Mutating a minibinder against a bacterial ERCC4 domain-containing protein

The target was a bacterial ERCC4 domain-containing protein.

Target sequence: MPTKTSSKESSDYTDDEQEETPRQPYFVPPPSKRLIIKRNGSSITRQIPKPTVLIDSREKSPFDFSRFPNWIAEVKKQKLNVGDYSVEGMEDLLVLERKTLTDLITTLIQQRIRFFSLCEKMTRYRWRGLLVEASYEDLKSPYGEYTLAHPNAVSGTLDALESRFGIPVIYTSRYRELAEEKAASWISKHFTYWYLESNGMGRVLQEGDL

Starting binder sequence: QDELSASEIAELKILAQPYLDFIERRAAERRSSGGGGESAAALAERARADKEEMEKLRKLLKELDEMQQ

Predicted starting complex, target first:
């Protein structure tokens, strides 16, 4: 355990820091700054770093995550072996694939074999997801809530892929800003719990944090 | 590897057309409202991305129509 507060300089880290993260019984999106752990009548504050997101260099029009500086430290483009997004230090552990509704339709018409191959490769990752830029409702009621047409071509295929390959399908929104927010949250949370586990910090289970 | 059934083709058209309509409406609204304070470069990139996606969807719908022949 370091005996000093590492490296804190006055004009420090540009943000006014000093934002306390409340002790809380659930883990909301990773705090931008601090985890407070209470032990034997005292409190320990631990900084939780923010991830560096890796964006596959071949991705056209990727999320840039610029709206989420409290969750994402930095974005780097590089060629990924699988998928569209990962995290620096977790390149072999975490993969997120992004599909718009246009991409899904294209896949079903023109690219089924290639998509199945991608799904198979994703099964090798500990944390994996297929993020869809549409809600489930968008797939089932495309003209609104009173349509009598409830198409199954896309939703049924996604269900089959989730069942066959064990890849969670993450429905979001046809509004890109919400889809990006969900991606940022998903990535940030997976990084935070990986960081805690990897650094011997584990969850503070005995403290009623469950 | 299975080909799309007639019902699957019809269902994909049911999904594709409203989504194209949505993107067209979004693009029209952005032109009318001026983009909410974004830079000219950011607005241009969004317009380009919308145009590209609309073109893809129109092409997909044409392809689906041809498959129903």
């Amino acid at each position: 355990m370091p005996t000093k507060t590492s490296s804190k300089e006055s004009s420090d880290y540009t943000d006014d820091e000093q934002e306390e993260t409340p002790r809380q019984p659930y883990f909301v999106p990773p705090p931008s700054k601090r985890l407070i752990i209470k032990r034997n009548g005292s409190s320990i504050t631990r900084q939780i770093p923010k991830p560096t997101v890796l964006i596959d260099s071949r991705e056209k029009s990727p999320f840039d995550f610029s709206r989420f500086p409290n969750w994402i430290a930095e974005v780097k483009k590089q060629k990924l072996n699988v998928g569209d997004y990962s995290v620096e230090g977790m390149e072999d552990l975490l993969v997120l694939e992004r599909k718009t509704l246009t991409d899904l339709i294209t896949t079903l018409i023109q690219q089924r074999i290639r998509f199945f191959s991608l799904c198979e490769k994703m099964t090798r990752y500990r944390w994996r997801g297929l993020l869809v830029e549409a809600s489930y409702e968008d797939l089932k009621s495309p003209y609104g809530e009173y349509t009598l047409a409830h198409p199954n071509a896309v939703s049924g295929t996604l269900d089959a892929l989730e069942s066959r390959f064990g890849i969670p399908v993450i429905y979001t929104s046809r509004y890109r800003e919400l889809a990006e927010e969900k991606a940022a949250s998903w990535i940030s949370k997976h990084f935070t719990y990986w960081y805690l586990e990897s650094n011997g910090m584990g969850r503070v289970l005995q403290e009623g944090d469950l | 590897q299975d080909e799309l059934s007639a019902s699957e083709i019809a269902e994909l058209k049911i999904l594709a057309q409203p989504y194209l309509d949505f993107i067209e409406r979004r693009a029209a609204e952005r032109r009318s409202s001026g983009g909410g304070g974004e830079s000219a470069a950011a607005l241009a990139e969004r317009a380009r991305a919308d145009k590209e996606e609309m073109e893809k969807l129109r092409k997909l719908l044409k392809e689906l129509d041809e498959m129903q022949q």

All structures and binding effects described here are model predictions, and experiments might show otherwise.

The first trial took the starting binder as the reference and changed glutamate 11 to phenylalanine, isoleucine 14 to alanine and tyrosine 19 to arginine in helix 1, and glutamate 63 to isoleucine in helix 2. Glu11 had hydrogen-bonded to the target's backbone at Asn152 and Ala153, while the others touched its Pro151, Leu101 and Ile109, respectively. The calculation strongly disfavored the variant. Phe11 packed on the target's His150 and Pro151, but its ring cannot accept backbone hydrogen bonds, a plausible part of the cost.

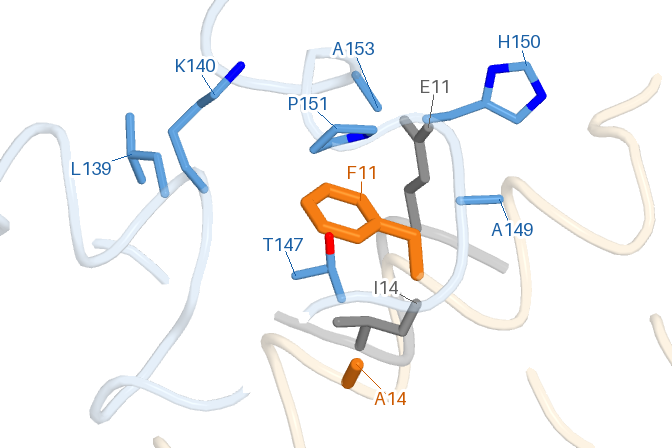
Glutamate 11 to phenylalanine and isoleucine 14 to alanine near the target's His150, Pro151 and Ala153, with old side chains gray, new ones orange and target residues blue. Throughout, dashed lines are the polar contacts of just the one model drawn; the description keeps to bonds found in a majority of the models.

Trial 2 repeated glutamate 11 to phenylalanine and isoleucine 14 to alanine, adding lysine 56 to glutamine and leucine 60 to isoleucine. These helix 2 residues had rested on the target's Thr102 and on its Ile105 and Thr106, respectively. A much weaker binder was expected. Gln56 gained a hydrogen bond to the target's Thr106, but the backbone bonds were again missing and Ala14 offered little packing, casting suspicion on the shared mutations.

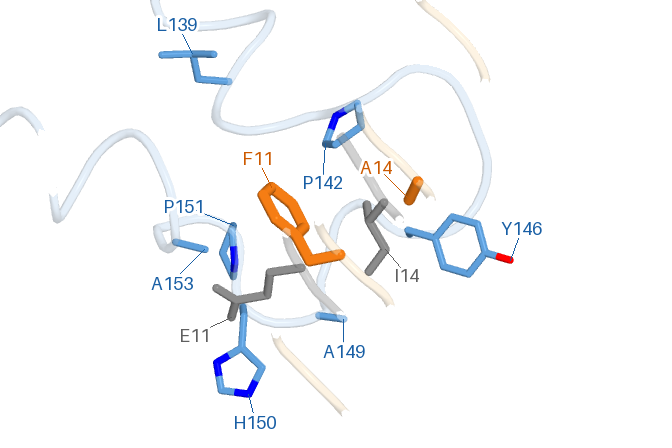
Glutamate 11 to phenylalanine and isoleucine 14 to alanine beside the target's Pro142, His150 and Pro151.

Trial 3 changed isoleucine 14 to valine, leucine 15 to lysine, leucine 57 to threonine and leucine 60 to glutamine. Leu15 had nestled among the target's Leu139, Pro142, Pro151 and Val154, and Leu57 lay on its Thr102. The set was heavily disfavored by the calculation, and no reliable bound structure emerged. Placing a charged lysine in a nonpolar patch may have contributed.

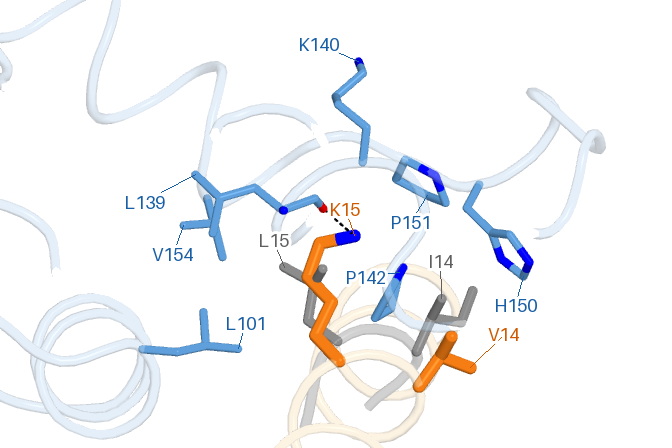
Leucine 15 to lysine and isoleucine 14 to valine near the target's Leu139, Pro142 and Val154.

In trial 4, the mutations were leucine 12 to tyrosine and proline 18 to glutamine, both in helix 1. Leu12 had touched the target's Leu108 and Ala153, and Pro18 its Pro142 and Tyr143. Expected binding was about unchanged, and the reference stayed. Tyr12 spread onto the target's Ile105, Ile109 and Val154, and Gln18 bonded to its Tyr143 backbone. Lost helix 2 packing on the target's Thr102 and Thr106 may have offset these gains.

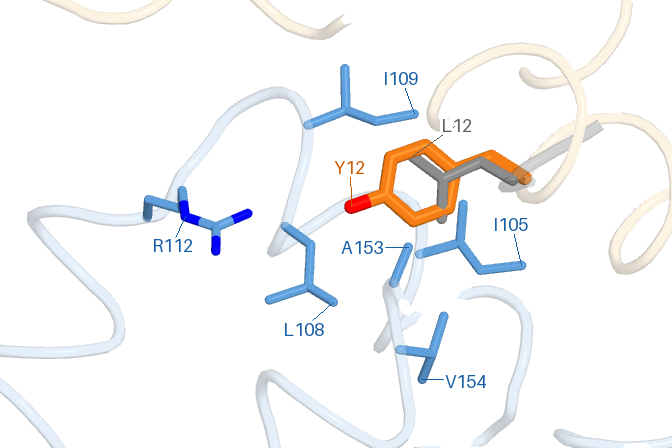
Leucine 12 to tyrosine among the target's Ile105, Leu108, Ile109 and Val154.

Trial 5 changed proline 18 to asparagine and arginine 30 to tyrosine. Unlike Pro18, Arg30, farther along helix 1, had no lasting target contact. The calculation favored this pair, which became the reference. Asn18 only grazed the target and Tyr30 made no stable contact, although the binder's Arg26 now packed on the target's Tyr175. The contacts do not readily explain the gain; removing a proline may have steadied the helix.

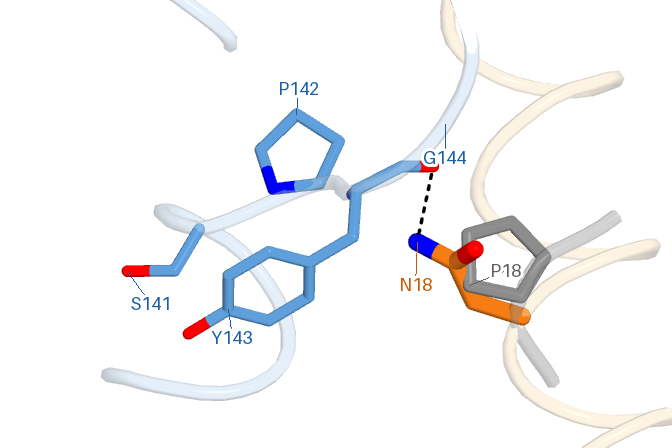
Proline 18 to asparagine beside the target's Ser141, Pro142 and Tyr143.

Trial 6 changed phenylalanine 22 to tyrosine, lysine 56 to glutamate, leucine 57 to tryptophan and leucine 64 to tyrosine. Phe22, in helix 1, had lain against the target's Arg174 and Tyr175, and the helix 2 residues against its Thr102 and Ile109. This variant was expected to be a weaker binder. It docked differently, with Tyr22 hydrogen-bonding to the target's Asp138. The bulkier side chains may not have fitted the earlier arrangement.

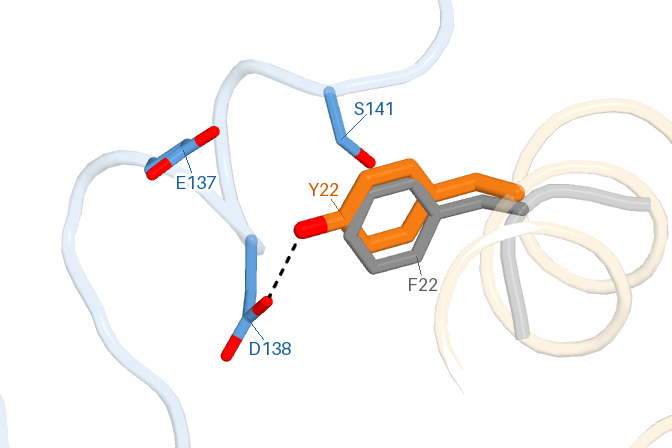
Phenylalanine 22 to tyrosine near the target's Asp138 and Ser141, with the old binder laid onto the new pose.

Trial 7 combined leucine 15 to glutamine, phenylalanine 22 to tyrosine, glutamate 52 to lysine and glutamate 63 to glutamine. In the reference, Leu15 touched the target's Ile105, Glu52 in helix 2 brushed its Lys60, and Glu63 bonded to its Gln110. The calculation disfavored the combination by a wide margin. Gln15 reached the target's Leu139 backbone, but Tyr22 lost the packing on its Tyr175. Polar groups may suit neither position.

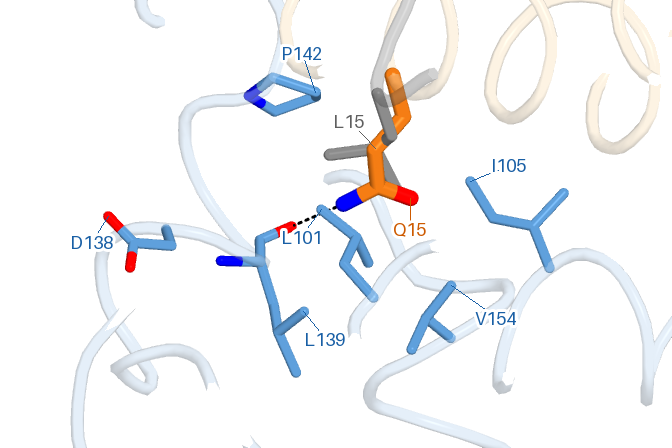
Leucine 15 to glutamine near the target's Ile105, Leu139 and Val154.

Trial 8 changed phenylalanine 22 to glutamate and, in helix 2, arginine 46 to lysine, glutamate 63 to histidine and methionine 67 to leucine. Arg46 had formed a salt bridge with the target's Glu177, and Met67 had skimmed its Ile109. Expected binding fell sharply. Lys46 kept the salt bridge and Glu22 bonded to the target's Tyr175, but a carboxylate was probably a poor substitute for the ring's broad surface.

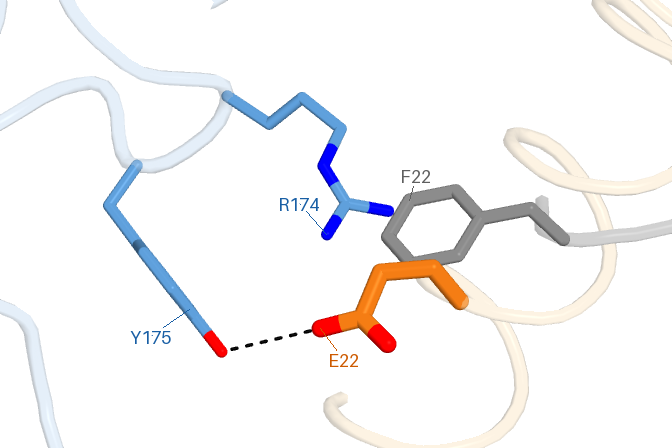
Phenylalanine 22 to glutamate against the target's Arg174 and Tyr175.

Trial 9 changed tyrosine 19 to asparagine, glutamate 38 to leucine, lysine 56 to glutamine and leucine 60 to asparagine. Tyr19 had packed on the target's Leu101 and Arg174, Lys56 on its Thr102 and Leu60 on its Ile105; Glu38, in the connecting loop, had no regular partner. The variant was expected to be a stronger binder and became the reference. Asn19 hydrogen-bonded to the target's Thr102 and Arg174, and Asn60 to its Thr106, both while retaining packing. Short amides seemed to suit these partly polar sites, though no mutation was tested alone.

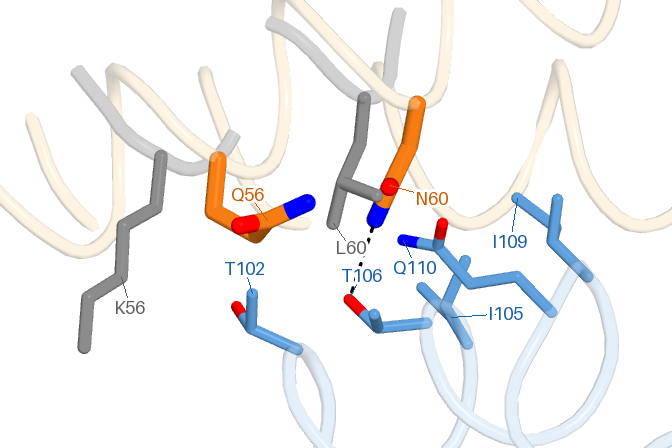
Leucine 60 to asparagine and lysine 56 to glutamine along the target's Thr102, Ile105, Thr106 and Ile109.

Trial 10 changed phenylalanine 22 to leucine and tyrosine 30 to glutamate. Phe22 still lay on the target's Arg174 and Tyr175, and Tyr30 now hydrogen-bonded to its Glu177. The pair was strongly disfavored by the calculation. Neither replacement kept those contacts. Leucine may have been too small to reach, and glutamate would tend to repel the target's Glu177.

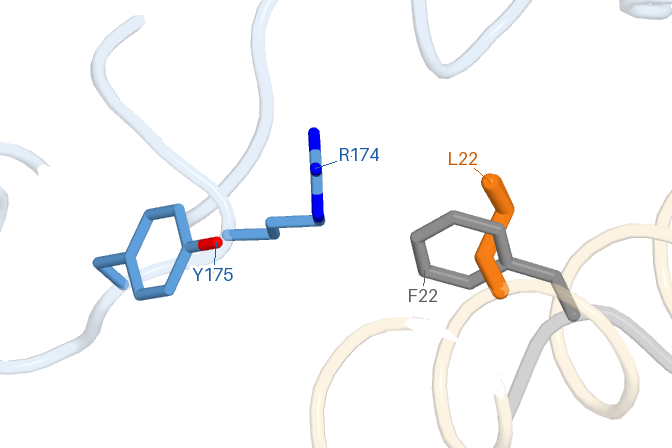
Phenylalanine 22 to leucine beside the target's Arg174 and Tyr175.

Trial 11 changed aspartate 2 to tyrosine, phenylalanine 22 to tryptophan, glutamate 63 to phenylalanine and leucine 64 to tyrosine. The backbone of Asp2, in the N-terminal loop, had bonded to the target's Arg112, while Glu63 and Leu64 rested on its Ile109. A far weaker binder was expected. Trp22 preserved the ring packing, but the Arg112 bond vanished and the binder's Asn60 lost its packing, perhaps crowded by the new rings nearby.

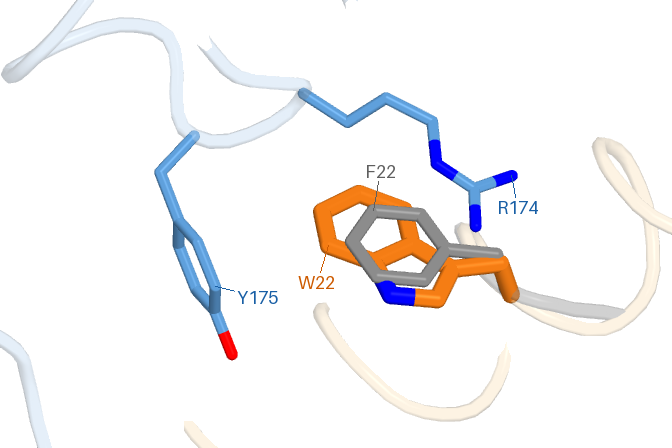
Phenylalanine 22 to tryptophan at the target's Arg174 and Tyr175, with the old binder laid onto the new pose.

Trial 12 changed glutamate 11 to glutamine and, in helix 2, glutamate 45 to leucine, alanine 49 to phenylalanine and asparagine 60 to aspartate. Glu11, Glu45 and Asn60 had hydrogen-bonded to the target's backbone, Ser61 and Thr106, respectively; Ala49 had grazed its Ser61. The calculation heavily disfavored the variant and gave no dependable pose. Disturbing several polar contacts together may have been responsible.

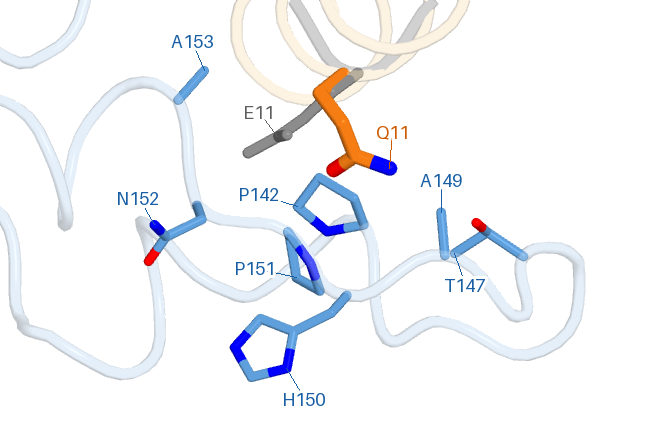
Glutamate 11 to glutamine near the target's Pro151, Asn152 and Ala153, with the variant laid onto the earlier pose.

Trial 13 changed leucine 15 to tryptophan and returned asparagine 19 to tyrosine. Leu15 had packed on the target's Leu101, Ile105 and Pro142, beside Asn19 and its hydrogen bonds. Expected binding was much weaker. Both rings found packing, but the bonds from the binder's positions 18 and 19 disappeared, suggesting that added bulk could not replace them.

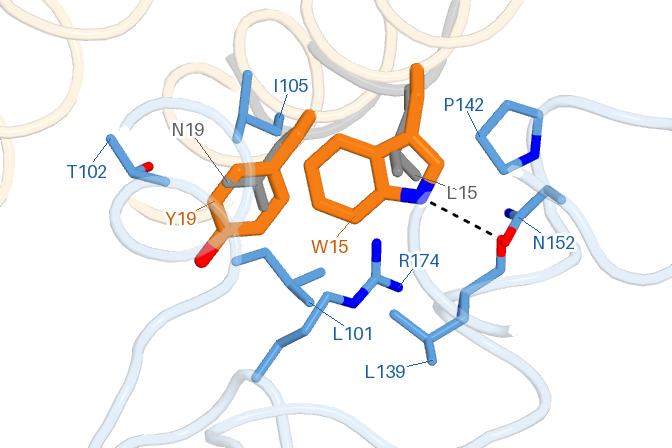
Leucine 15 to tryptophan and asparagine 19 to tyrosine near the target's Leu101, Thr102, Pro142 and Arg174.

Trial 14 changed leucine 4 to glutamate, isoleucine 14 to valine, glutamate 52 to lysine and glutamate 53 to threonine. Leu4, in the N-terminal loop, had brushed the target's Ile109, and Ile14 touched its Pro142. Glu52 formed a salt bridge with its Lys60, and Glu53 bonded to its Thr102. The set was strongly disfavored by the calculation, leaving the pose uncertain. Reversing a charge opposite the target's Lys60 was one possible cause.

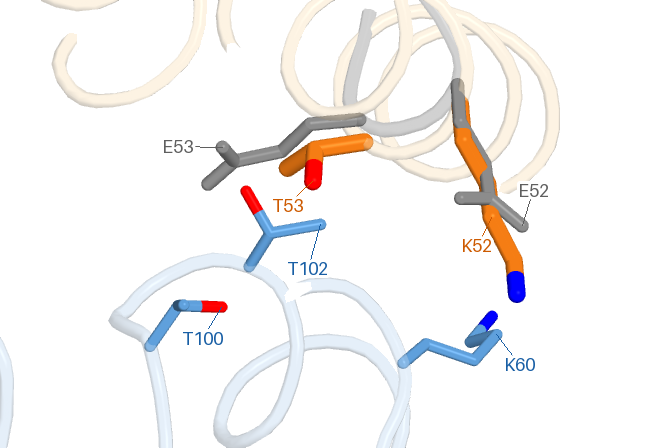
Glutamate 53 to threonine and glutamate 52 to lysine near the target's Lys60 and Thr102, with the variant laid onto the earlier pose.

Trial 15 changed leucine 12 to glutamate and tyrosine 30 to arginine, replacing residues that contacted the target's Leu108 and Ala153, and its Glu177, respectively. The variant was expected to be a far weaker binder, with no trustworthy pose. Since the starting binder had accommodated Arg30, and tyrosine had been tolerated at position 12, a charge against the nonpolar surface was the likelier problem.

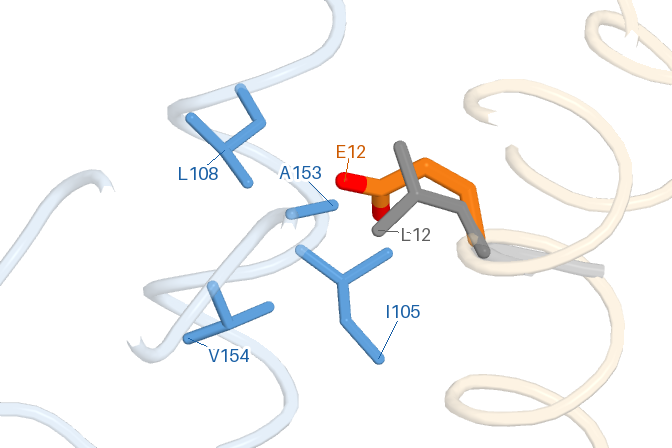
Leucine 12 to glutamate near the target's Ile105, Leu108 and Ala153, with the variant laid onto the earlier pose.

The best design was that of trial 9, which also carried the mutations of trial 5. It had a confidently modelled interface and was expected to be a much stronger binder than the starting design.

Final binder sequence: QDELSASEIAELKILAQNNLDFIERRAAEYRSSGGGGLSAAALAERARADKEEMEQLRKNLKELDEMQQ

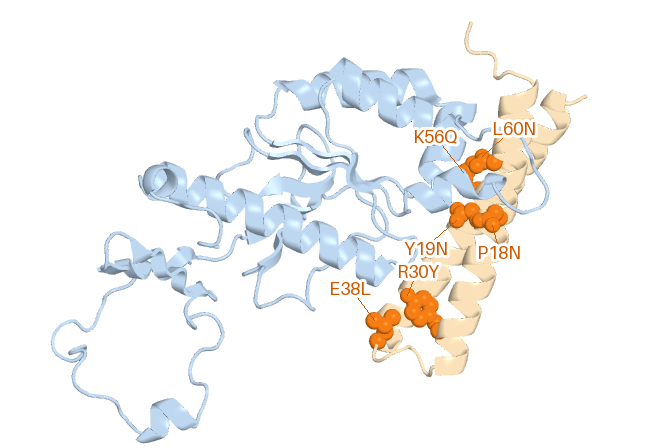
The final complex, with the target pale blue, the binder pale orange and side chains that differ from the start as orange spheres.

For this target, the predictions favored nonpolar packing bordered by hydrogen bonds. The binder's Leu12, Ile14, Leu15 and Leu64 covered the target's Leu101, Ile105, Leu108, Ile109 and Pro142, and Phe22 lay on its Arg174 and Tyr175. The preferred polar groups were Glu11 at the target's Asn152 and Ala153 backbone, short amides at binder positions 18, 19 and 60 facing its Arg174, Thr102 and Thr106, Tyr30 facing its Glu177, and glutamates 52 and 53 facing its Lys60 and Thr102. The predictions argued against charge at binder positions 12 and 15, a positive residue at 52, and replacing Glu11, Leu15 or Phe22. Because mutations always came in groups, these preferences remain inferences.